Engineer: The target is HxsD, a His-Xaa-Ser system protein from Mailhella, and the stretch modelled may be only one domain of it. Target sequence: METPFAVSEDGRTGVVYADKLFFSRECVLIVSSIYSEKYYISIAPHEGDRVRITLCEKQGTPVRESLLRSFMNALMDYQVRLDLQKEFGEMRRKIVEYAFSPVK
The binder is a minibinder of 86 residues. Starting binder sequence: NNYPGFNVDDAAKRVKKFLEKNFSEEEQQHILKGVLKSLALDIKYGGPLSRDEQKFLFLVLKKAAEDFPDDKELQSLVKKAEKALN

Co-folded model of the target and the binder:
Amino acid sequence: METPFAVSEDGRTGVVYADKLFFSRECVLIVSSIYSEKYYISIAPHEGDRVRITLCEKQGTPVRESLLRSFMNALMDYQVRLDLQKEFGEMRRKIVEYAFSPVK
Amino acid sequence: NNYPGFNVDDAAKRVKKFLEKNFSEEEQQHILKGVLKSLALDIKYGGPLSRDEQKFLFLVLKKAAEDFPDDKELQSLVKKAEKALN
């Protein structure tokens, strides 16, 4: 029932919990790698079929609640992209083919 | 026509004909929504199509979506993708 993220009292560390039912291994890894330029990232299993993702400040880039909210939104957006590719990838390819070349 | 060698109206006719031949109206609406969502995310984060190709594909999909003006979710997705391009 609580929010799936928390910031440490000193603002140096943030934790995000991602439920494995909704977020794939690929989603977590890709989104984490995007943020790893500015933050140290660790990923570990967590109880209740969740993944615990920890973001630590790297060079004075503080970990704020808004960062963690952006991270969670990026997880959602990327997982939606993966799901859309699975469901509509072939149909999108066909529509592109018809749009860019004549077909009977 | 914003893409050299391609006409939006002709391309939309081809796409609509393909959809009408193979899918019910409900299925066509479902497909158009899914493809527009996919395009909007690719515009935001990058994808295999160039920006010019994304714009052309968007215009084609917008034209196809005009057949379903009462589908408010679809029309909203058209506006969202258009905003992302601009």
Which part of the target does it cover?

Analyst: A helical surface in the second half of the chain, between the target's Asp77 and Val103. Part of it is greasy: Met91, Ile95, Tyr98, Ala99 and Phe100. Part is charged: Asp77, Arg81, Glu87, Arg92 and Lys94. The binder brings three helices. Helix 1 lies mostly along Met91 to Ala99, helix 2 along Asp77 to Arg92, and helix 3 near Val96 to Phe100. The structures and the binding outcomes we discuss are all computed; none has been measured. The starting design is the first reference.

Engineer: Assume Phe6Met/Ile31Val/Lys37Thr/Ser38Gly were introduced. Is binding to the target predicted to drop?

Analyst: No, it's predicted to stay about level, so the reference stays. Met6, in the first loop, still touches the target's Phe100. On helix 2, Val31 keeps Met91 and Thr37 keeps Leu84, but Gly38 nearly loses Leu84 and gives up Ser38's hydrogen bond to Arg92. Valine is nonpolar like isoleucine, which may be why Met91 stays covered.

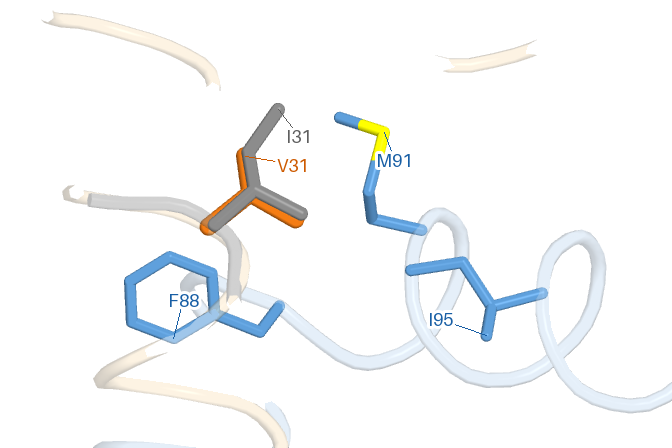
Close-up of Ile31Val, with the old side chain in gray, the new one in orange and the target's Phe88, Met91 and Ile95 in blue. These views use one predicted model apiece and draw its polar contacts as dashes; the description keeps to bonds found in a majority of the models.

Engineer: Is the Phe18Ile/Leu49Trp variant an improvement over the reference for binding the target?

Analyst: No, it's a large step backward in the predictions, and the reference stays. Phe18, on helix 1, lies against the target's Met91, Lys94 and Tyr98; Ile18 keeps only Tyr98. Trp49, in the loop after helix 2, gains Val96. A likely reason is that isoleucine is smaller than phenylalanine and leaves part of the greasy surface bare, though the two mutations aren't separated.

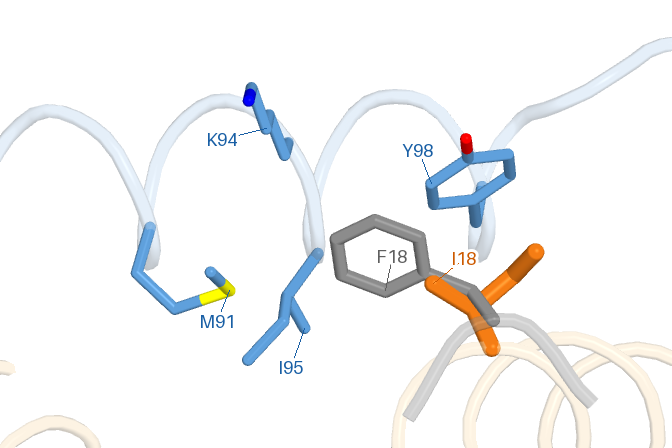
Close-up of Phe18Ile, with the target's Met91, Lys94, Ile95 and Tyr98.

Engineer: Tell me whether Tyr45Trp/Glu53Phe/Phe56Met/Leu57Phe leaves the binder binding the target better or worse than the reference.

Analyst: Better, by prediction, and this candidate becomes the reference. At the end of helix 2, Tyr45 touches and hydrogen-bonds the target's Asp77. Trp45 loses that bond but spreads over Val31, Ile34, Ala74, Asp77, Tyr78 and Arg81. On helix 3, Phe53 adds Val96 to Phe100, Met56 keeps Phe100 but drops Ala99, and Phe57 widens Leu57's contact with Val96 to include Arg92, Ile95 and Phe100. The added nonpolar area probably helps, but the four mutations share the credit.

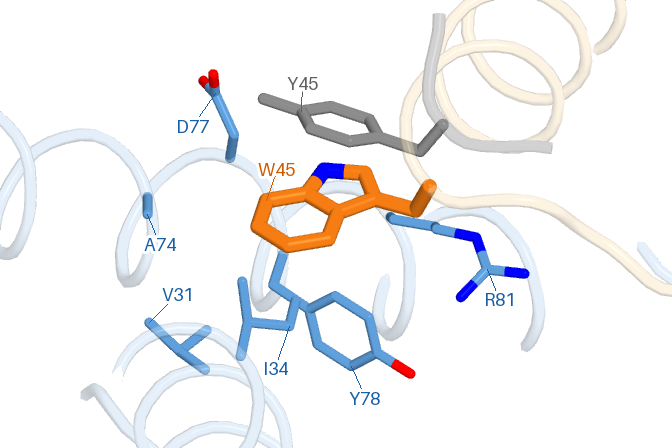
Close-up of Tyr45Trp, with the target's Val31, Ile34, Ala74, Asp77, Tyr78 and Arg81.

Engineer: Does Phe23His/Ser38Met strengthen the binding of the binder to the target?

Analyst: Yes, it's predicted to strengthen binding, and the pair is carried forward. His23, in the loop after helix 1, still meets the target's Met91, as Phe23 did. Mid-helix 2, Ser38 has a hydrogen bond to Arg92; Met38 trades it for contact with Leu84, Gln85, Phe88 and Arg92. Methionine's longer nonpolar side chain may contribute, but nothing here isolates it from His23.

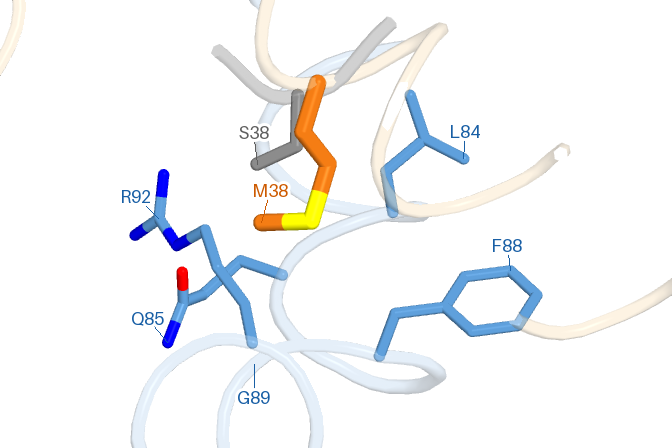
Close-up of Ser38Met, with the target's Leu84, Gln85, Phe88, Gly89 and Arg92.

Engineer: Good or bad for binding: Phe18Tyr/Asp42Ser/Gly47Lys/Phe57Tyr?

Analyst: Bad, the model predicts, so the reference stays. Tyr18 and Tyr57 each lose the target's Ile95 while keeping their other contacts. On helix 2, Asp42 forms salt bridges with Arg81 and Arg92, and Ser42 has no steady contact at all. Lys47, in the following loop, finds no partner either, and the neighbouring Gly46 loses its backbone hydrogen bond to Arg81. Serine carries no charge to pair with the arginines, which is one plausible cause among four mutations.

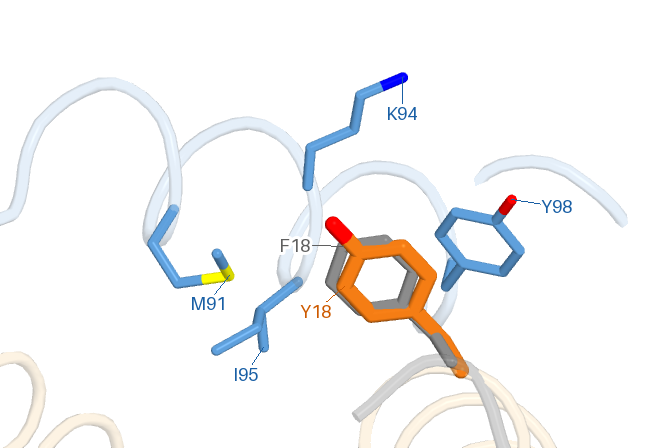
Close-up of Phe18Tyr, with the target's Met91, Lys94, Ile95 and Tyr98.

Engineer: Assume His23Phe/Met38Ser/Trp45Tyr/Phe53Glu were introduced. Is binding to the target predicted to drop?

Analyst: Yes, it's predicted to drop, and the reference stays. Phe23 holds the target's Met91 and Glu53 still touches Phe100. Ser38 recovers a hydrogen bond to Arg92 but gives up Gln85 and Phe88. Tyr45 keeps its bond to Asp77 but loses Ala74 and Arg81. Tyrosine is more polar than tryptophan and covers less here, which may be part of the loss; the four mutations can't be told apart.

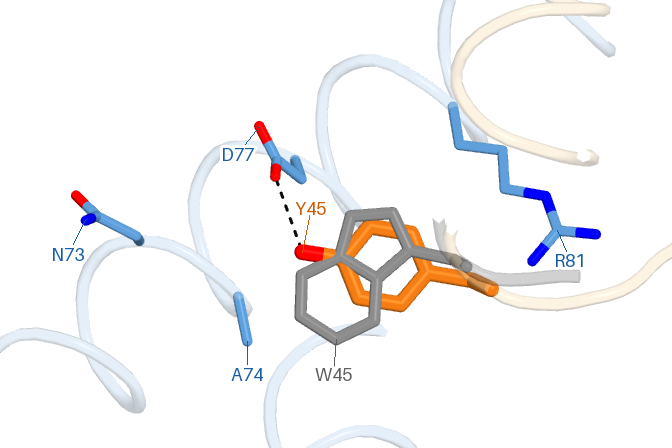
Close-up of Trp45Tyr, with the target's Asn73, Ala74, Asp77 and Arg81.

Engineer: Is the Ala11Phe/Arg14Ile/Leu41Ser/Trp45Gln variant an improvement over the reference for binding the target?

Analyst: No, it's predicted to be far worse, and the reference stays. The model doesn't settle on a bound arrangement it trusts, so there are no new contacts to read. In the reference, helix 1 places Ala11 against the target's Ala99, and Arg14's side chain hydrogen-bonds the backbone of Tyr98 and Ala99. On helix 2, Leu41 covers Asp77, Val80 and Arg81, beside Trp45. Putting a small polar serine in place of Leu41 may remove needed nonpolar contact, but any of the four could be to blame.

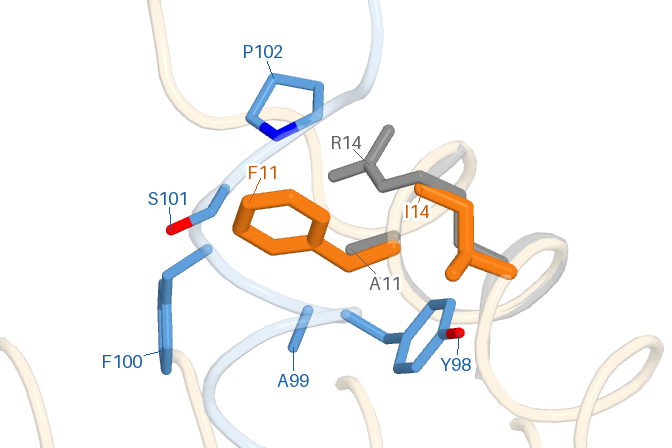
Close-up of Arg14Ile and Ala11Phe, the variant laid onto the earlier design's pose, with the target's Tyr98, Ala99, Phe100, Ser101 and Pro102.

Engineer: Tell me whether Ala11Leu/Phe18Asp leaves the binder binding the target better or worse than the reference.

Analyst: Worse, and by a wide margin in the predictions; the reference stays. Both mutations are on helix 1. Leu11 keeps the target's Ala99 and adds Tyr98. Asp18 makes a salt bridge with Lys94 but loses Met91, Ile95 and Tyr98. A charged side chain suits that greasy patch poorly, and one salt bridge probably doesn't repay the loss, though Leu11 isn't ruled out as a contributor.

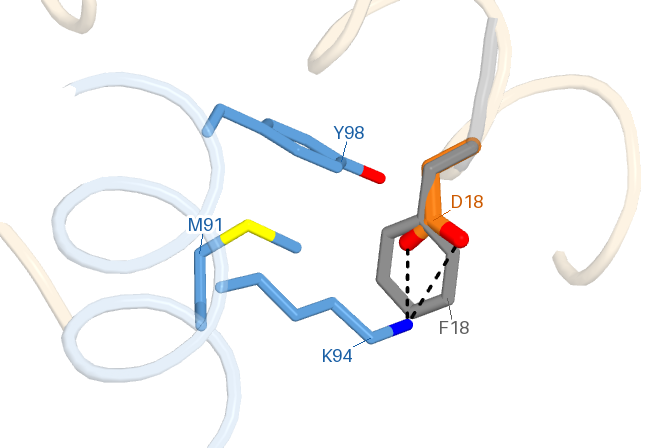
Close-up of Phe18Asp, the old binder laid onto the new pose, with the target's Met91, Lys94 and Tyr98.

Engineer: Does His30Tyr/Met56Tyr strengthen the binding of the binder to the target?

Analyst: No, binding is predicted to stay about the same, and the reference stays. Near the start of helix 2, Tyr30 keeps both the hydrogen bond to the target's Glu87 and the contact with Phe88. On helix 3, Tyr56 still meets Phe100. Tyrosine can hydrogen-bond as histidine does, which may explain why little changes at position 30.

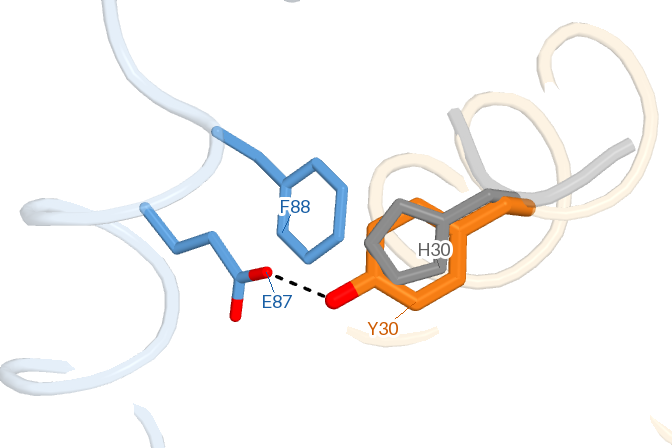
Close-up of His30Tyr, with the target's Glu87 and Phe88.

Engineer: Good or bad for binding: Arg14Leu/His30Arg/Trp45Leu/Met56Gln?

Analyst: Good, by prediction, and all four mutations enter the new reference. Leu14 gives up Arg14's hydrogen bonds to the target's backbone at Tyr98 and Ala99, and touches Pro102 instead. Arg30 turns a hydrogen bond with Glu87 into a salt bridge and keeps Phe88. Leu45 loses Ala74 and the bond to Asp77, yet still covers Asp77 and Arg81 and picks up Tyr78. Gln56 stays on Phe100. The contacts don't show which change matters most.

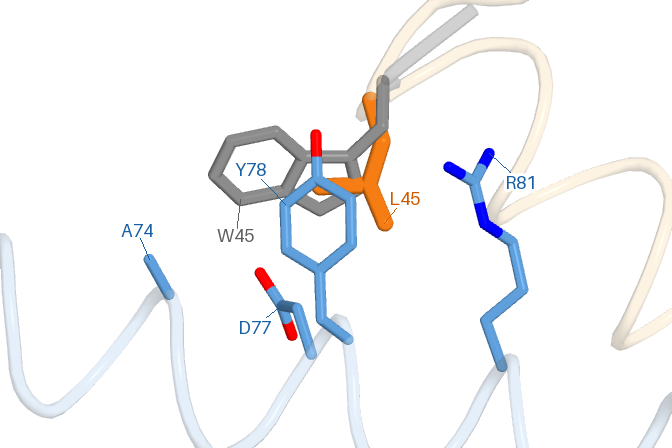
Close-up of Trp45Leu, with the target's Ala74, Asp77, Tyr78 and Arg81.

Engineer: Assume Arg30His/Met38Ser were introduced. Is binding to the target predicted to drop?

Analyst: No, it's predicted to hold about level, and the reference stays. His30 swaps the salt bridge with the target's Glu87 for a hydrogen bond and keeps Phe88. Ser38 loses Gln85 and Phe88 but keeps Leu84 and hydrogen-bonds Arg92. The polar contacts that remain or appear may offset what is lost.

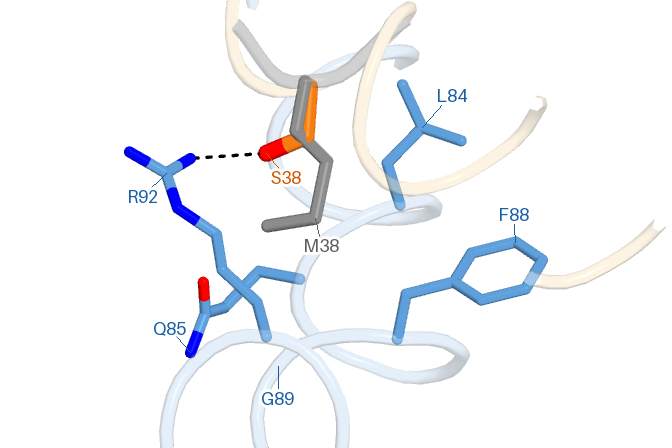
Close-up of Met38Ser, with the target's Leu84, Gln85, Phe88, Gly89 and Arg92.

Engineer: Is the Asp42Gln/Phe57Asn variant an improvement over the reference for binding the target?

Analyst: No, it's a large predicted step backward, and the reference stays. No reliable bound pose comes out of the model. What is at stake is clear from the reference: Asp42's salt bridges to the target's Arg81 and Arg92, and Phe57's contact with Arg92, Ile95, Val96 and Phe100. Glutamine is neutral and can't form those salt bridges, a likely factor, but the loss of Phe57 may count as much.

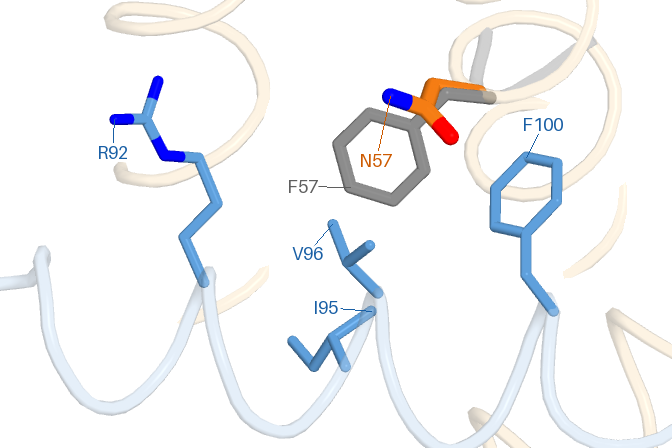
Close-up of Phe57Asn, the variant laid onto the earlier design's pose, with the target's Arg92, Ile95, Val96 and Phe100.

Engineer: Tell me whether Arg30Leu/Gly34Ala/Val35Pro/Met38Lys leaves the binder binding the target better or worse than the reference.

Analyst: Worse, by a large predicted margin, so the reference stays. All four sit on helix 2, and again the model offers no pose worth trusting. In the reference, Arg30 pairs with the target's Glu87, Gly34 lies close to Leu84 and Phe88 with little contact, Val35 touches Arg92, and Met38 covers Leu84, Gln85, Phe88 and Arg92. Proline tends to disrupt the middle of a helix, so Pro35 is a strong suspect, though not an isolated one.

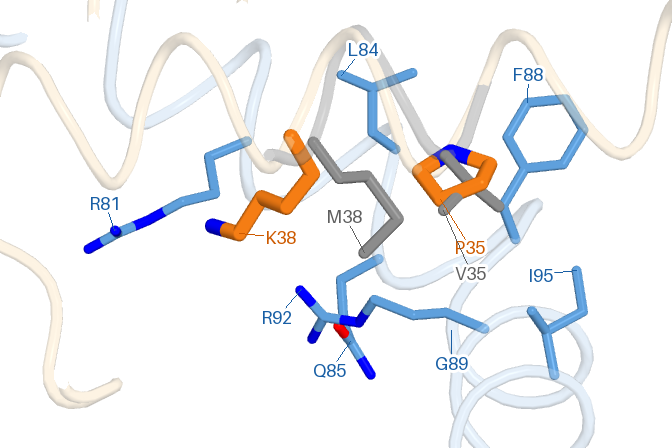
Close-up of Met38Lys and Val35Pro, the variant laid onto the earlier design's pose, with the target's Arg81, Leu84, Gln85, Phe88, Gly89, Arg92 and Ile95.

Engineer: Does Leu14Phe/Ile31Gln/Val35Ile/Asp42Asn strengthen the binding of the binder to the target?

Analyst: No, binding is predicted to get much weaker, and the reference stays. The model can't place this binder with confidence. The reference has Leu14 on the target's Pro102, Ile31 on Met91, Val35 on Arg92, and Asp42 bridging Arg81 and Arg92. Gln31 puts a polar side chain against greasy Met91, which may hurt, but the other three mutations could matter too.

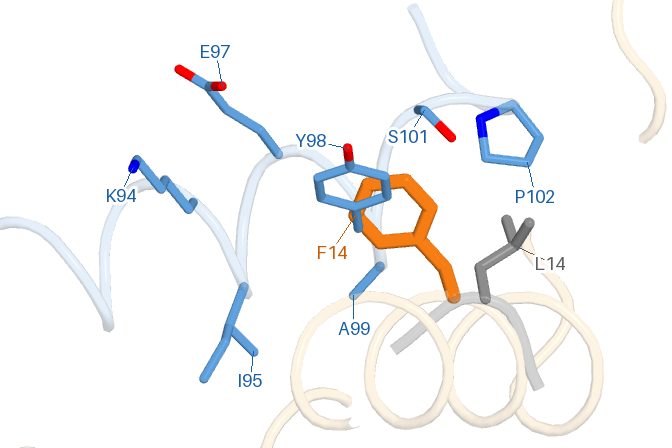
Close-up of Leu14Phe, the variant laid onto the earlier design's pose, with the target's Lys94, Ile95, Glu97, Tyr98, Ala99, Ser101 and Pro102.

Engineer: Good or bad for binding: Ala11Gly/His23Asn/Met38Ser/Phe53Glu?

Analyst: Neither good nor bad; the prediction is about level, and the reference stays. Gly11 and Glu53 keep only slight contact with the target, and Asn23 has no steady contact. Ser38 holds Arg92, partly by a hydrogen bond, but loses Leu84, Gln85 and Phe88. Meanwhile, Phe57 and Val60 gain Ala99, and Leu14 gains Tyr98. Those nonpolar gains may balance the losses.

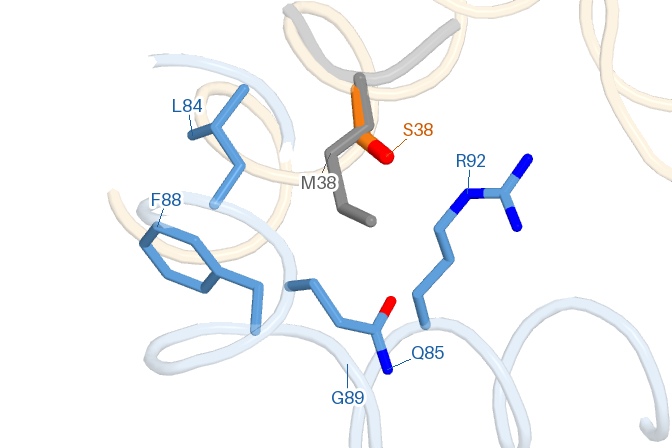
Close-up of Met38Ser, with the target's Leu84, Gln85, Phe88, Gly89 and Arg92.

Engineer: Assume Pro4Asp/Ala11Arg were introduced. Is binding to the target predicted to drop?

Analyst: No, it's predicted to stay about level, and the reference stays. Asp4, in the first loop, makes only slight contact with the target, as Pro4 did. Arg11 still touches Ala99, adds Phe100, and its side chain hydrogen-bonds Ala99's backbone. Elsewhere, Phe6 loses Phe100 and Val103, and Leu14 loses Pro102. Arginine's longer reach and added bond may make up for those losses.

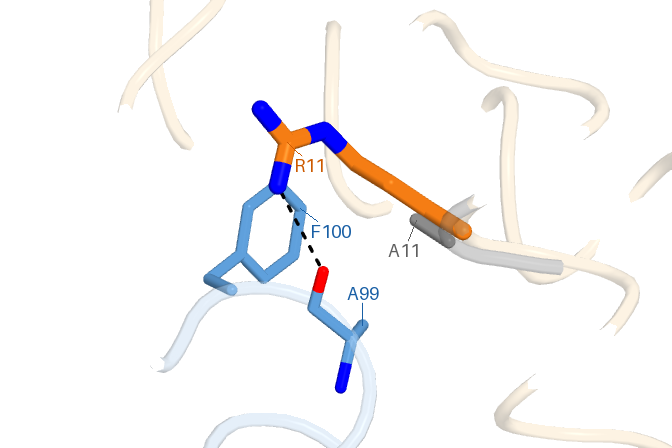
Close-up of Ala11Arg, with the target's Ala99 and Phe100.

Engineer: Which design comes out best overall?

Analyst: The reference that took in Arg14Leu/His30Arg/Trp45Leu/Met56Gln, on top of the two earlier sets carried forward. It is predicted to bind far better than the starting design, with a confidently modelled interface. Best design sequence: NNYPGFNVDDAAKLVKKFLEKNHSEEEQQRILKGVLKMLALDIKLGGPLSRDFQKQFFLVLKKAAEDFPDDKELQSLVKKAEKALN

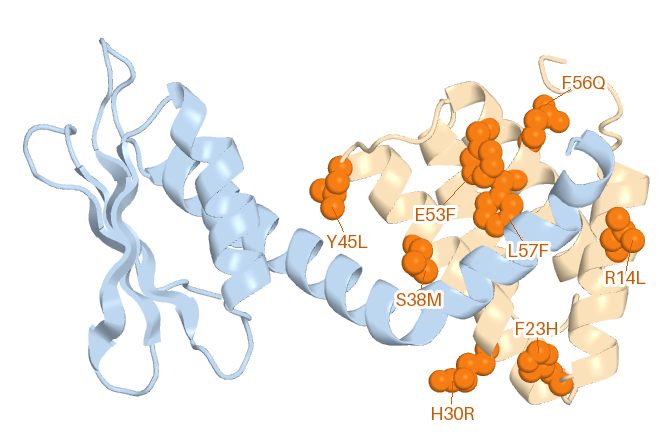
The whole final complex, with the target in pale blue, the binder in pale orange and the side chains that differ from the start as orange spheres.

Engineer: So what does this target want from a binder?

Analyst: The predictions favor a greasy core with charges placed around it. Every lesson carries some doubt, because the mutations always came in groups.

At position 18, they favor phenylalanine against Met91, Lys94, Ile95 and Tyr98. The sets with isoleucine, tyrosine or aspartate there all fell. Position 57 also favors phenylalanine: it arrived in a set that gained, while the sets with tyrosine or asparagine lost.

At position 42, keep aspartate facing Arg81 and Arg92. Serine, glutamine and asparagine each came with a loss, and none of them carries its charge.

Position 45 seems to want a broad nonpolar side chain near Asp77 and Arg81. Tryptophan and then leucine came with gains, while the returns to tyrosine and the change to glutamine came with losses. Nonpolar residues also look sensible at 31, facing Met91, and at 41, facing Val80.

Position 30 should answer Glu87: arginine, histidine and tyrosine all do so in sets that gained or held level.

Other positions are more forgiving. Serine replaced Met38, and glutamate replaced Phe53, in sets that held level as well as in one that fell. Position 11 accepted glycine and arginine in level sets.

As for what to avoid, the predictions argue against proline within helix 2, a charge at position 18, and neutral replacements for Asp42.